The target is a peroxiredoxin family protein from Intrasporangiaceae: MLPNGSPFPQLSLPTPGGDELVLPAATQGGYAVVLVYRGAWCPYCVGQLRSFATRHDLLMAENITTVALSADSRATARQTVQDLHIPFAVGCEADVPKVAKALECYTDPDMTFFQSSGFVLDTDGNIMLSLYSSGPIGRLGPADVSGFVNRRRDKNGATAS

The starting binder is: MKEEIAKLLGYEIIKIEGNKVEAKGKDGESNLTFYLNEEDVYGVFKFKKPVSKEKAEKKVERLRKKYKDVIVMPNSRDPNSYSIIVEL

In silico complex, binder last:
């Protein structure tokens, strides 16, 4: 698994809106949570994406940006963003073998989708926390991300600029 | 909360396993499975045959009278299924 303190691997993915999602650059200057999800067909993933969507403004007020990515097609990802009212970037059409190797994520046996994973990044794009699941459950939640980041920000409050 | 949602839809609860509730529609046309997180209820409608989004939306109209929002989302891999999210 990727070690804490190491830079998040550089990734570039399309988004439904036509812009590219470039990580970790898109989130530098703030904390980030990167959600790697199985697909819009997974009810656990739908629930996670919606929970982060409803908490997005609160997380942004804490300088925490959410991004998500999957192997879903552009059309599926567009429908997901619309249906769930997602206000954050969603990368789509990920090359599963390549991206899973870079992130060390679990996949299905045929490498067509990622199993659930999540990463919390510091303001420089370095990993603070990684969570890996080998299956359909086990994922980050917005309250846990908020608490995790704020506890560390409080310990390092003198270094905030 | 899941139980209340099932009752409002007229679904009969057939099984409870931890945070998961399974219910069946009285007409036998669909099943509903709920999962709970702390502040939202999410679930899956599974229909015996493919149904339009409009028909799936109609089944949740009663919930929209009581709850803040109800999201109905088609499943891209299963035309018989819709995800629902009930925002409390």
């Amino acid at each position: 698994m990727l070690p804490n303190g190491s830079p998040f691997p550089q990734l570039s993915l399309p988004t439904p809106g036509g812009d590219e999602l470039v990580l970790p650059a898109a989130t530098q200057g703030g904390y980030a949570v990167v959600l790697v999800y199985r697909g819009a067909w997974c009810p656990y993933c739908v629930g996670q994406l919606r929970s982060f969507a409803t908490r997005h403004d609160l997380l942004m007020a804490e300088n925490i940006t959410t991004v998500a990515l999957s192997a879903d097609s552009r059309a599926t990802a567009r429908q997901t963003v619309q249906d769930l009212h997602i206000p954050f970037a969603v990368g789509c059409e990920a090359d599963v073998p390549k991206v899973a190797k870079a992130l060390e994520c679990y996949t299905d046996p045929d490498m067509t989708f990622f199993q659930s994973s999540g990463f919390v990044l510091d303001t420089d794009g370095n990993i603070m926390l990684s969570l890996y699941s080998s299956g359909p459950i086990g994922r980050l939640g917005p309250a846990d991300v908020s608490g995790f980041v704020n506890r560390r920000r409080d310990k390092n409050g003198a270094t905030a600029s | 909360m899941k139980e209340e949602i099932a009752k409002l839809l007229g679904y009969e609860i057939i099984k409870i396993e931890g945070n998961k509730v399974e219910a069946k529609g009285k007409d036998g046309e669909s099943n509903l499975t709920f999962y709970l997180n702390e502040e939202d209820v999410y679930g899956v409608f599974k229909f015996k045959k493919p149904v339009s989004k409009e028909k799936a939306e109609k089944k949740v109209e009663r919930l929209r009278k009581k709850y803040k929002d109800v999201i109905v989302m088609p499943n891209s891999r299963d035309p018989n299924s819709y995800s629902i999210i009930v925002e409390l």

The site on the target combines helical residues, including P43, Y44, V46, R50, R55, D83 and L84, with loop residues A40 and W41. The binder faces it mainly with strands and loops. All structures and effects described here are computed predictions, not measurements. Each design edits the template, the best binder so far, and is compared with it. Residues belong to the binder unless marked as the target's.

## Design 1

R77D changes a loop residue resting on target W41, and E87N removes a salt bridge to target R50. Predicted affinity decreases sharply. No reliable pose emerges, possibly because both shorter side chains fall short of their partners.

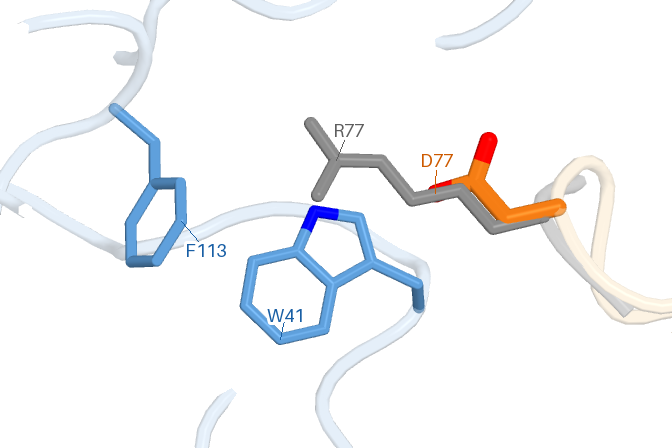
R77D overlaid on the template pose near target W41 and F113, with the old side chain gray, the new one orange and target residues blue. In every panel, a dashed line is a polar contact in that particular model; the text follows the consensus of the predictions, so the two can differ.

## Design 2

P74R replaces a strand proline that grazes target D83, and E87W replaces the salt-bridge partner of target R50. Predicted affinity is essentially unchanged, and the template stays. R74 finds no lasting contact, while W87 lies against target R50. Aromatic packing on arginine may substitute for the charge pair, although other contacts also shift.

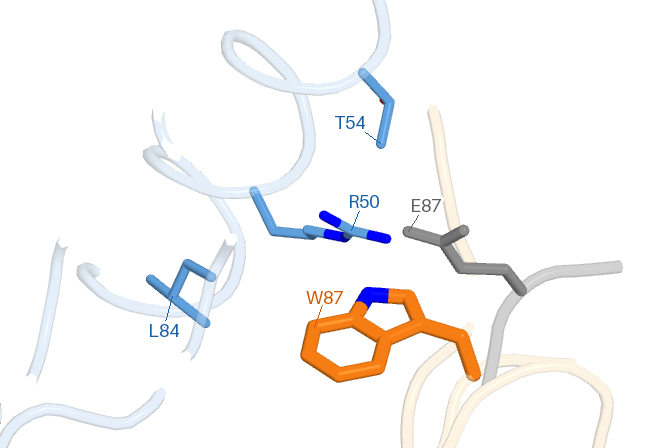
E87W beside target R50, T54 and L84.

## Design 3

Y42Q, I71Q and M73W alter three strand residues. Y42 touches target G47, I71 touches target R50, and M73 sits among target A40, V46, T80, D83 and L84. The modelled interface deteriorates severely, leaving the pose uncertain. Glutamines may be too polar here, and tryptophan may crowd the space that flexible methionine fills.

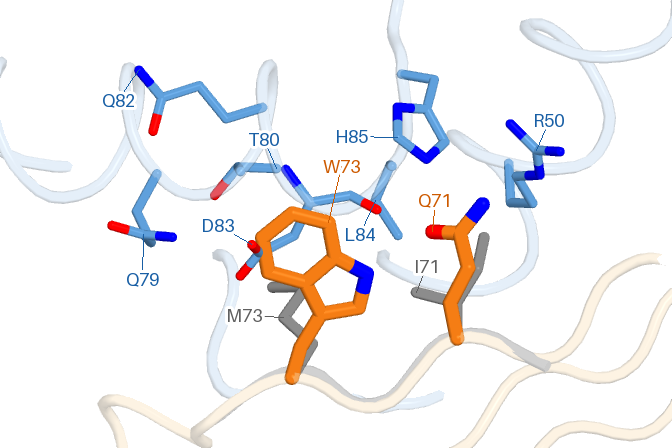
M73W and I71Q overlaid on the template pose near target R50, T80, D83 and L84.

## Design 4

E39D shortens a loop residue salt-bridged to target R55, and I71L reshapes a contact with target R50. The pair is predicted to weaken binding greatly. The binder has no dependable placement, which suggests that reach or branching matters even when chemistry is conserved.

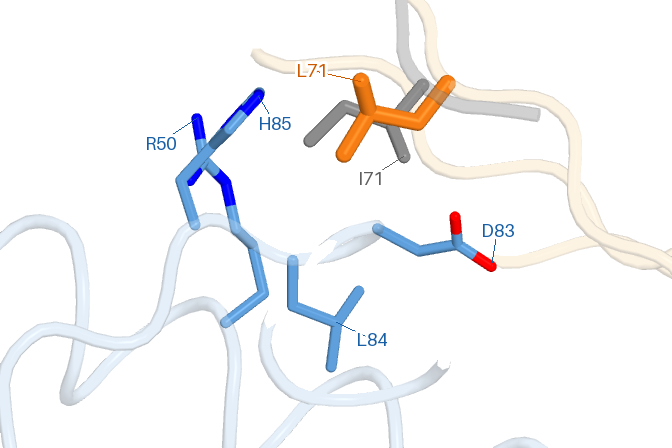
I71L near target R50, D83 and L84.

## Design 5

Y42M, I71V and I85V trim three strand residues, which respectively contact target G47, target R50, and target V46 and R50. Predicted affinity increases substantially, and this becomes the template.

M42 packs against target P43 and Y44, V71 reaches target L84 as well as R50, and V85 keeps only target R50. Elsewhere, S83 meets target V46 and E87 meets target T54. Slimmer nonpolar side chains may let the sheet settle against the helices, though no edit is tested alone.

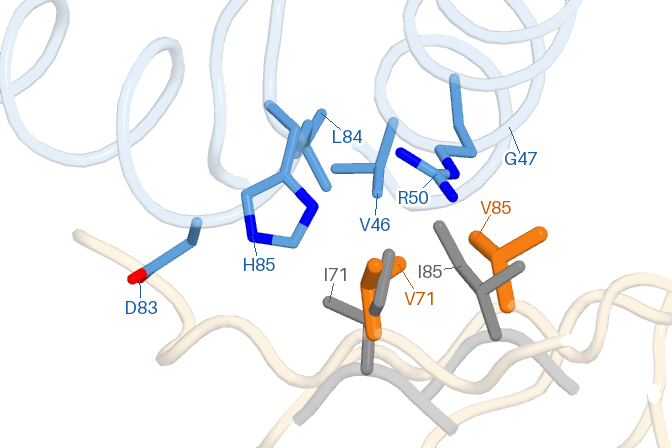
I71V and I85V near target V46, G47, R50 and L84.

## Design 6

M73Q changes the methionine beside target V46 and L84. N75Q lengthens a loop residue that lies on target W41 and hydrogen bonds to its backbone. The combination is computed to be highly unfavorable, with no clear docking arrangement. An amide probably suits the nonpolar patch poorly, and the extra carbon at 75 may misalign the hydrogen bond.

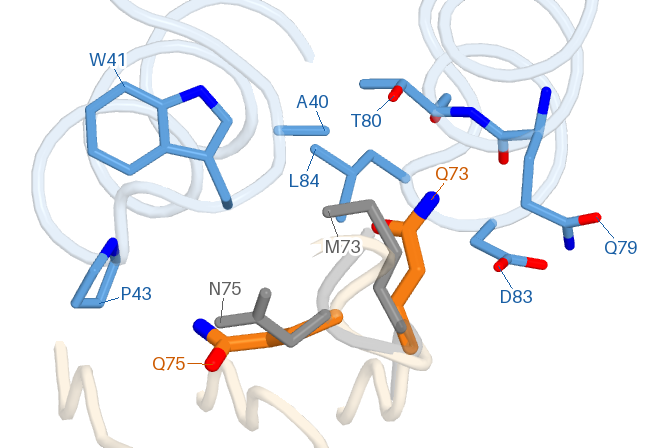
M73Q and N75Q overlaid on the template pose near target W41, T80, D83 and L84.

## Design 7

P74L replaces the proline lightly touching target Q79 and D83, while R77Y changes a contact with target W41. Predicted affinity falls steeply. Without a trustworthy pose the cause is unclear, but a rigid ring may not reproduce arginine's fit against tryptophan.

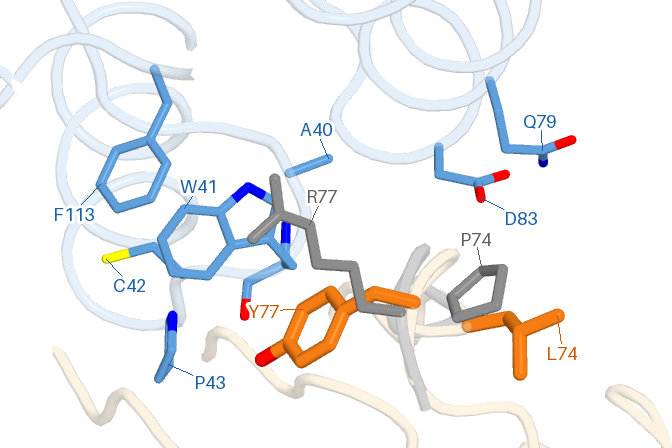
R77Y and P74L overlaid on the template pose near target W41, Q79 and D83.

## Design 8

P74I replaces the same proline, and S83L enlarges a strand residue touching target V46. The modelled interface deteriorates markedly. I74 only brushes target A40 and D83, while L83 contacts target W41 and V46. V85 and E87 gain contacts, but Y35 loses target Y44, and E39 and D40 lose target R55. The added bulk may disturb the fit at the far edge.

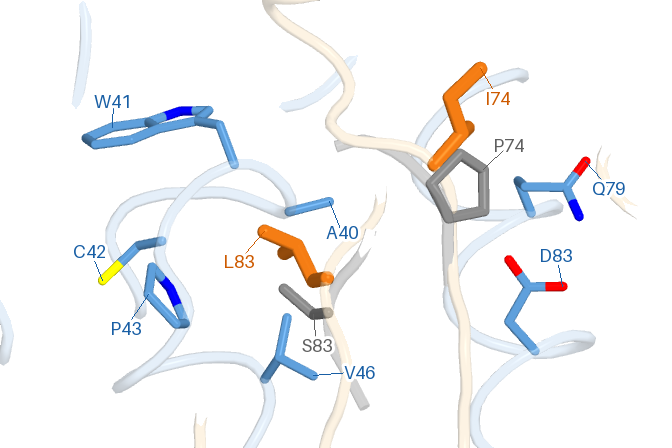
S83L and P74I near target A40, W41, V46 and D83.

## Design 9

V71K puts a positive charge where valine touches target R50 and L84. N75D puts a negative one where asparagine bonds to the backbone of target W41. Together they are predicted to weaken binding drastically, and the pose is unresolved. Lysine may repel target R50, and aspartate lacks asparagine's side-chain hydrogen-bond donor.

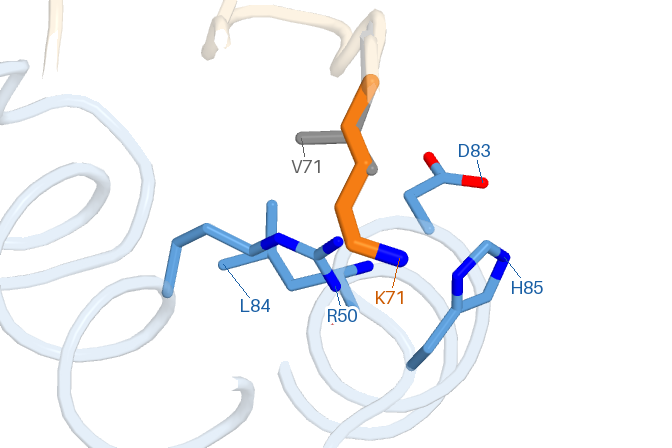
V71K overlaid on the template pose near target R50, D83 and L84.

## Design 10

A56V alters a helix residue with no lasting target contact, and P74K replaces the proline near target Q79 and D83. The modelled interface improves, and both edits carry forward. V56 stays off the target and K74 only skims target D83. S76 gains a hydrogen bond to the backbone of target W41, while D40 loses a salt bridge to target R55. The edited residues' contacts do not explain the gain, so it may be indirect.

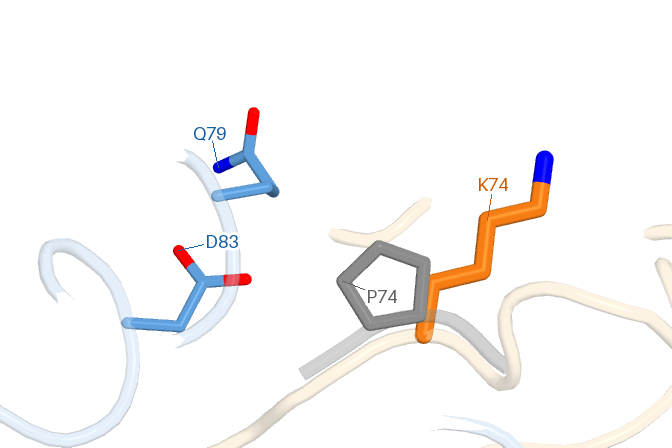
P74K beside target Q79 and D83.

## Design 11

V44T, V71T and M73E make three strand positions polar. V44 contacts target P43, V71 contacts target R50 and L84, and M73 lies among target V46, T80, D83 and L84. A large decrease in predicted affinity follows, with no settled pose. Burying polar groups is probably costly, and E73 may also repel target D83.

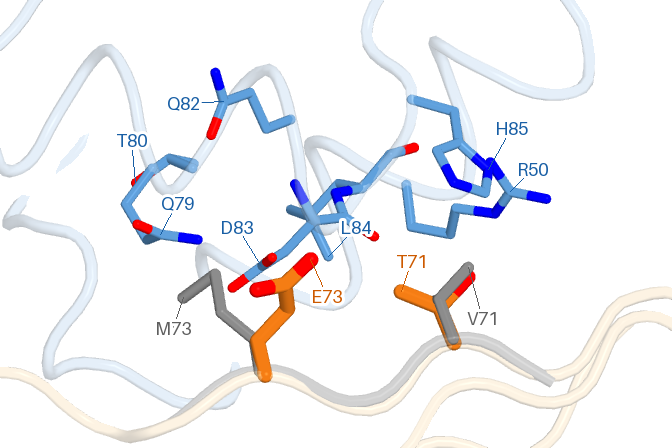
M73E and V71T overlaid on the template pose near target R50, T80, D83 and L84.

## Design 12

E39D shortens the salt-bridge partner of target R55, and V60A trims a helix residue without a steady target contact. This design is computed to be unfavorable. D39 keeps the bridge and A60 stays off the target, but E87 loses target R50 and T54. The shorter acid may pull the binder slightly out of position.

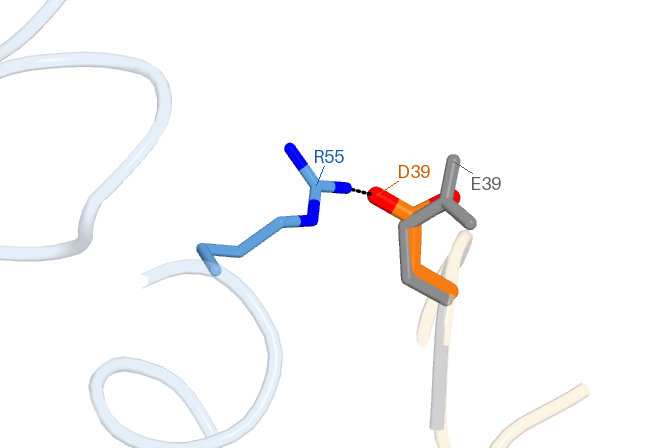
E39D beside target R55.

## Design 13

N75F and S76F replace two loop residues hydrogen bonded to the backbone of target W41. E87S shortens the residue contacting target R50 and T54. Predicted affinity decreases greatly, and the placement is doubtful. Phenylalanine side chains cannot form those hydrogen bonds, and two may overcrowd the loop.

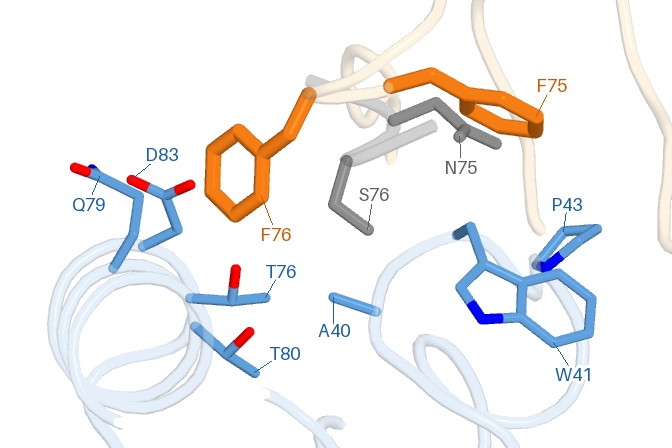
S76F and N75F near target A40, W41, T76 and T80.

## Design 14

E39T removes the salt bridge to target R55, while S76Y and R77D change two loop residues engaging target W41. The set is predicted to weaken binding severely. No convincing pose forms, plausibly because both ends of the interface are disturbed at once.

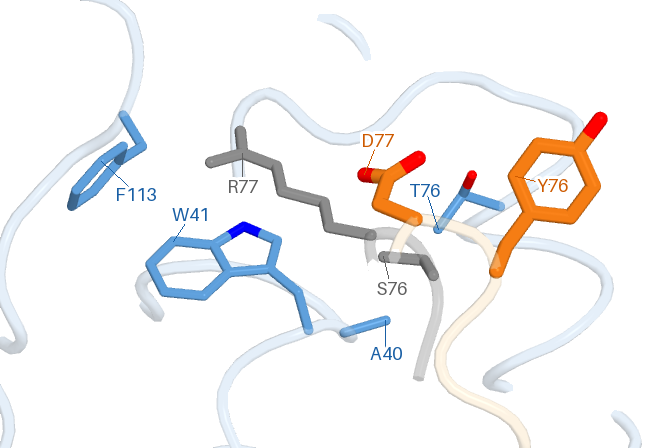
S76Y and R77D overlaid on the template pose near target A40, W41 and T76.

## Design 15

E39F and K53Y replace the salt-bridge partners of target R55 and D83, respectively, with aromatics. The result is computed to be strongly unfavorable, and the binder's position is undefined. Neutral rings probably cannot make up for two lost charge pairs.

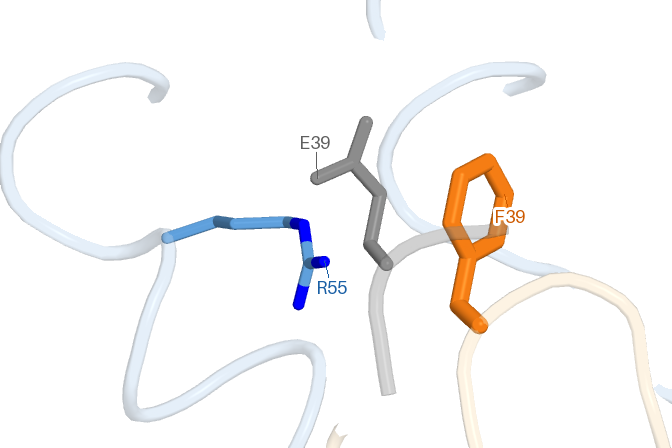
E39F beside target R55.

## Design 16

V60A trims the helix residue that lacks a steady target contact. E87A removes the glutamate that bridges to target R50 and touches target T54. The pair is predicted to strengthen binding and becomes the template.

A60 remains off the target, and A87 keeps target T54. E39 trades its salt bridge with target R55 for a backbone hydrogen bond, while D40 bridges to target R55 and hydrogen bonds to target S51. M73 loses target A40. Since V60A also appears in design 12, E87A is the likelier contributor, perhaps by making room for this polar network.

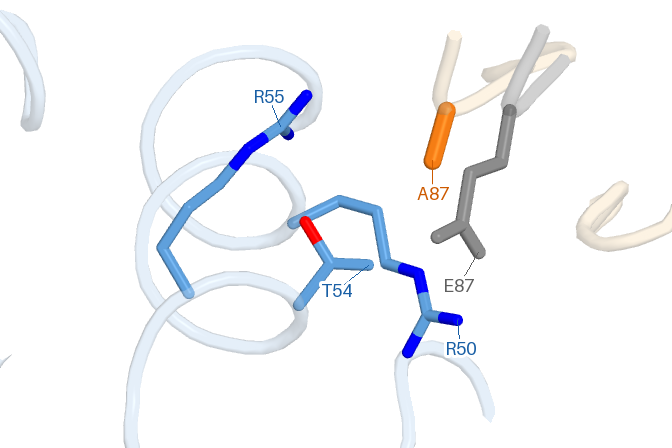
E87A near target R50, T54 and R55.

## Design 17

E39G changes the residue hydrogen bonded to target R55 and A143. D69F replaces a strand residue salt-bridged to target R50, and S76D alters a contact with target A40 and W41. The modelled interface deteriorates sharply. The pose shifts, with G39 disengaged, F69 against target R50 and D76 hydrogen bonded to target T76. D40 loses target S51 and R55, and M42 exchanges target Y44 for G47. The new contacts apparently do not repay the lost polar anchors.

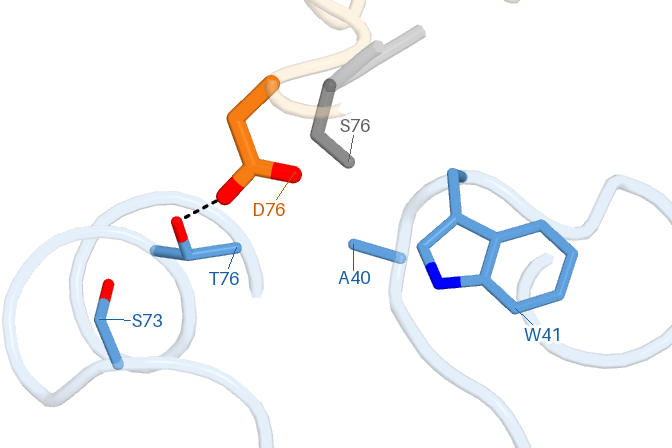
S76D near target A40, W41 and T76.

## What the predictions favor

Design 16 is the best overall, with a confidently modelled interface and much higher predicted affinity than the start. It carries Y42M, A56V, V60A, I71V, P74K, I85V and E87A: MKEEIAKLLGYEIIKIEGNKVEAKGKDGESNLTFYLNEEDVMGVFKFKKPVSKEKVEKKAERLRKKYKDVVVMKNSRDPNSYSIVVAL

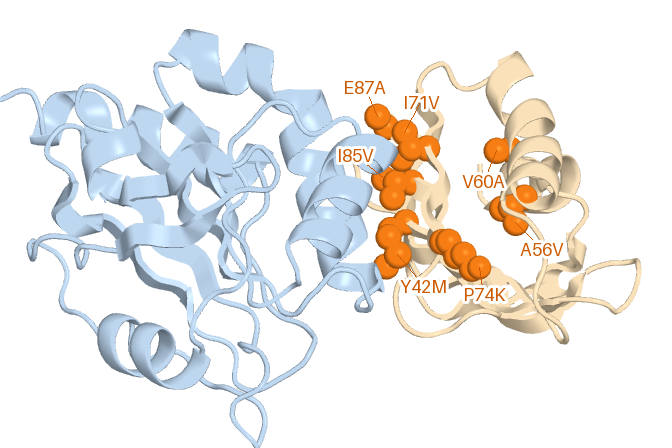
The final complex, with the target pale blue, the binder pale orange and side chains that differ from the start as orange spheres.

Because edits come in groups, preferences at single positions are inferences. The predictions favor a compact nonpolar strand face: M42 and V44 against target P43, valines at 71 and 85 against target R50, and flexible M73 against target V46, T80 and L84. Y35 and M42 cover target Y44. Around target W41, they favor small hydrogen-bonding residues at 75 and 76, with R77 packed alongside.

Polar contacts frame this core. D69 pairs with target R50, K53 with target D83, and D40 with target R55 and S51, while E39 hydrogen bonds to target R55 and A143. Position 87 needs no charge, and alanine suffices against target T54.

The predictions disfavor polar or bulkier replacements at 71 and 73, added bulk at 83, aromatics or acids at 75 to 77, and replacement of E39, even by aspartate.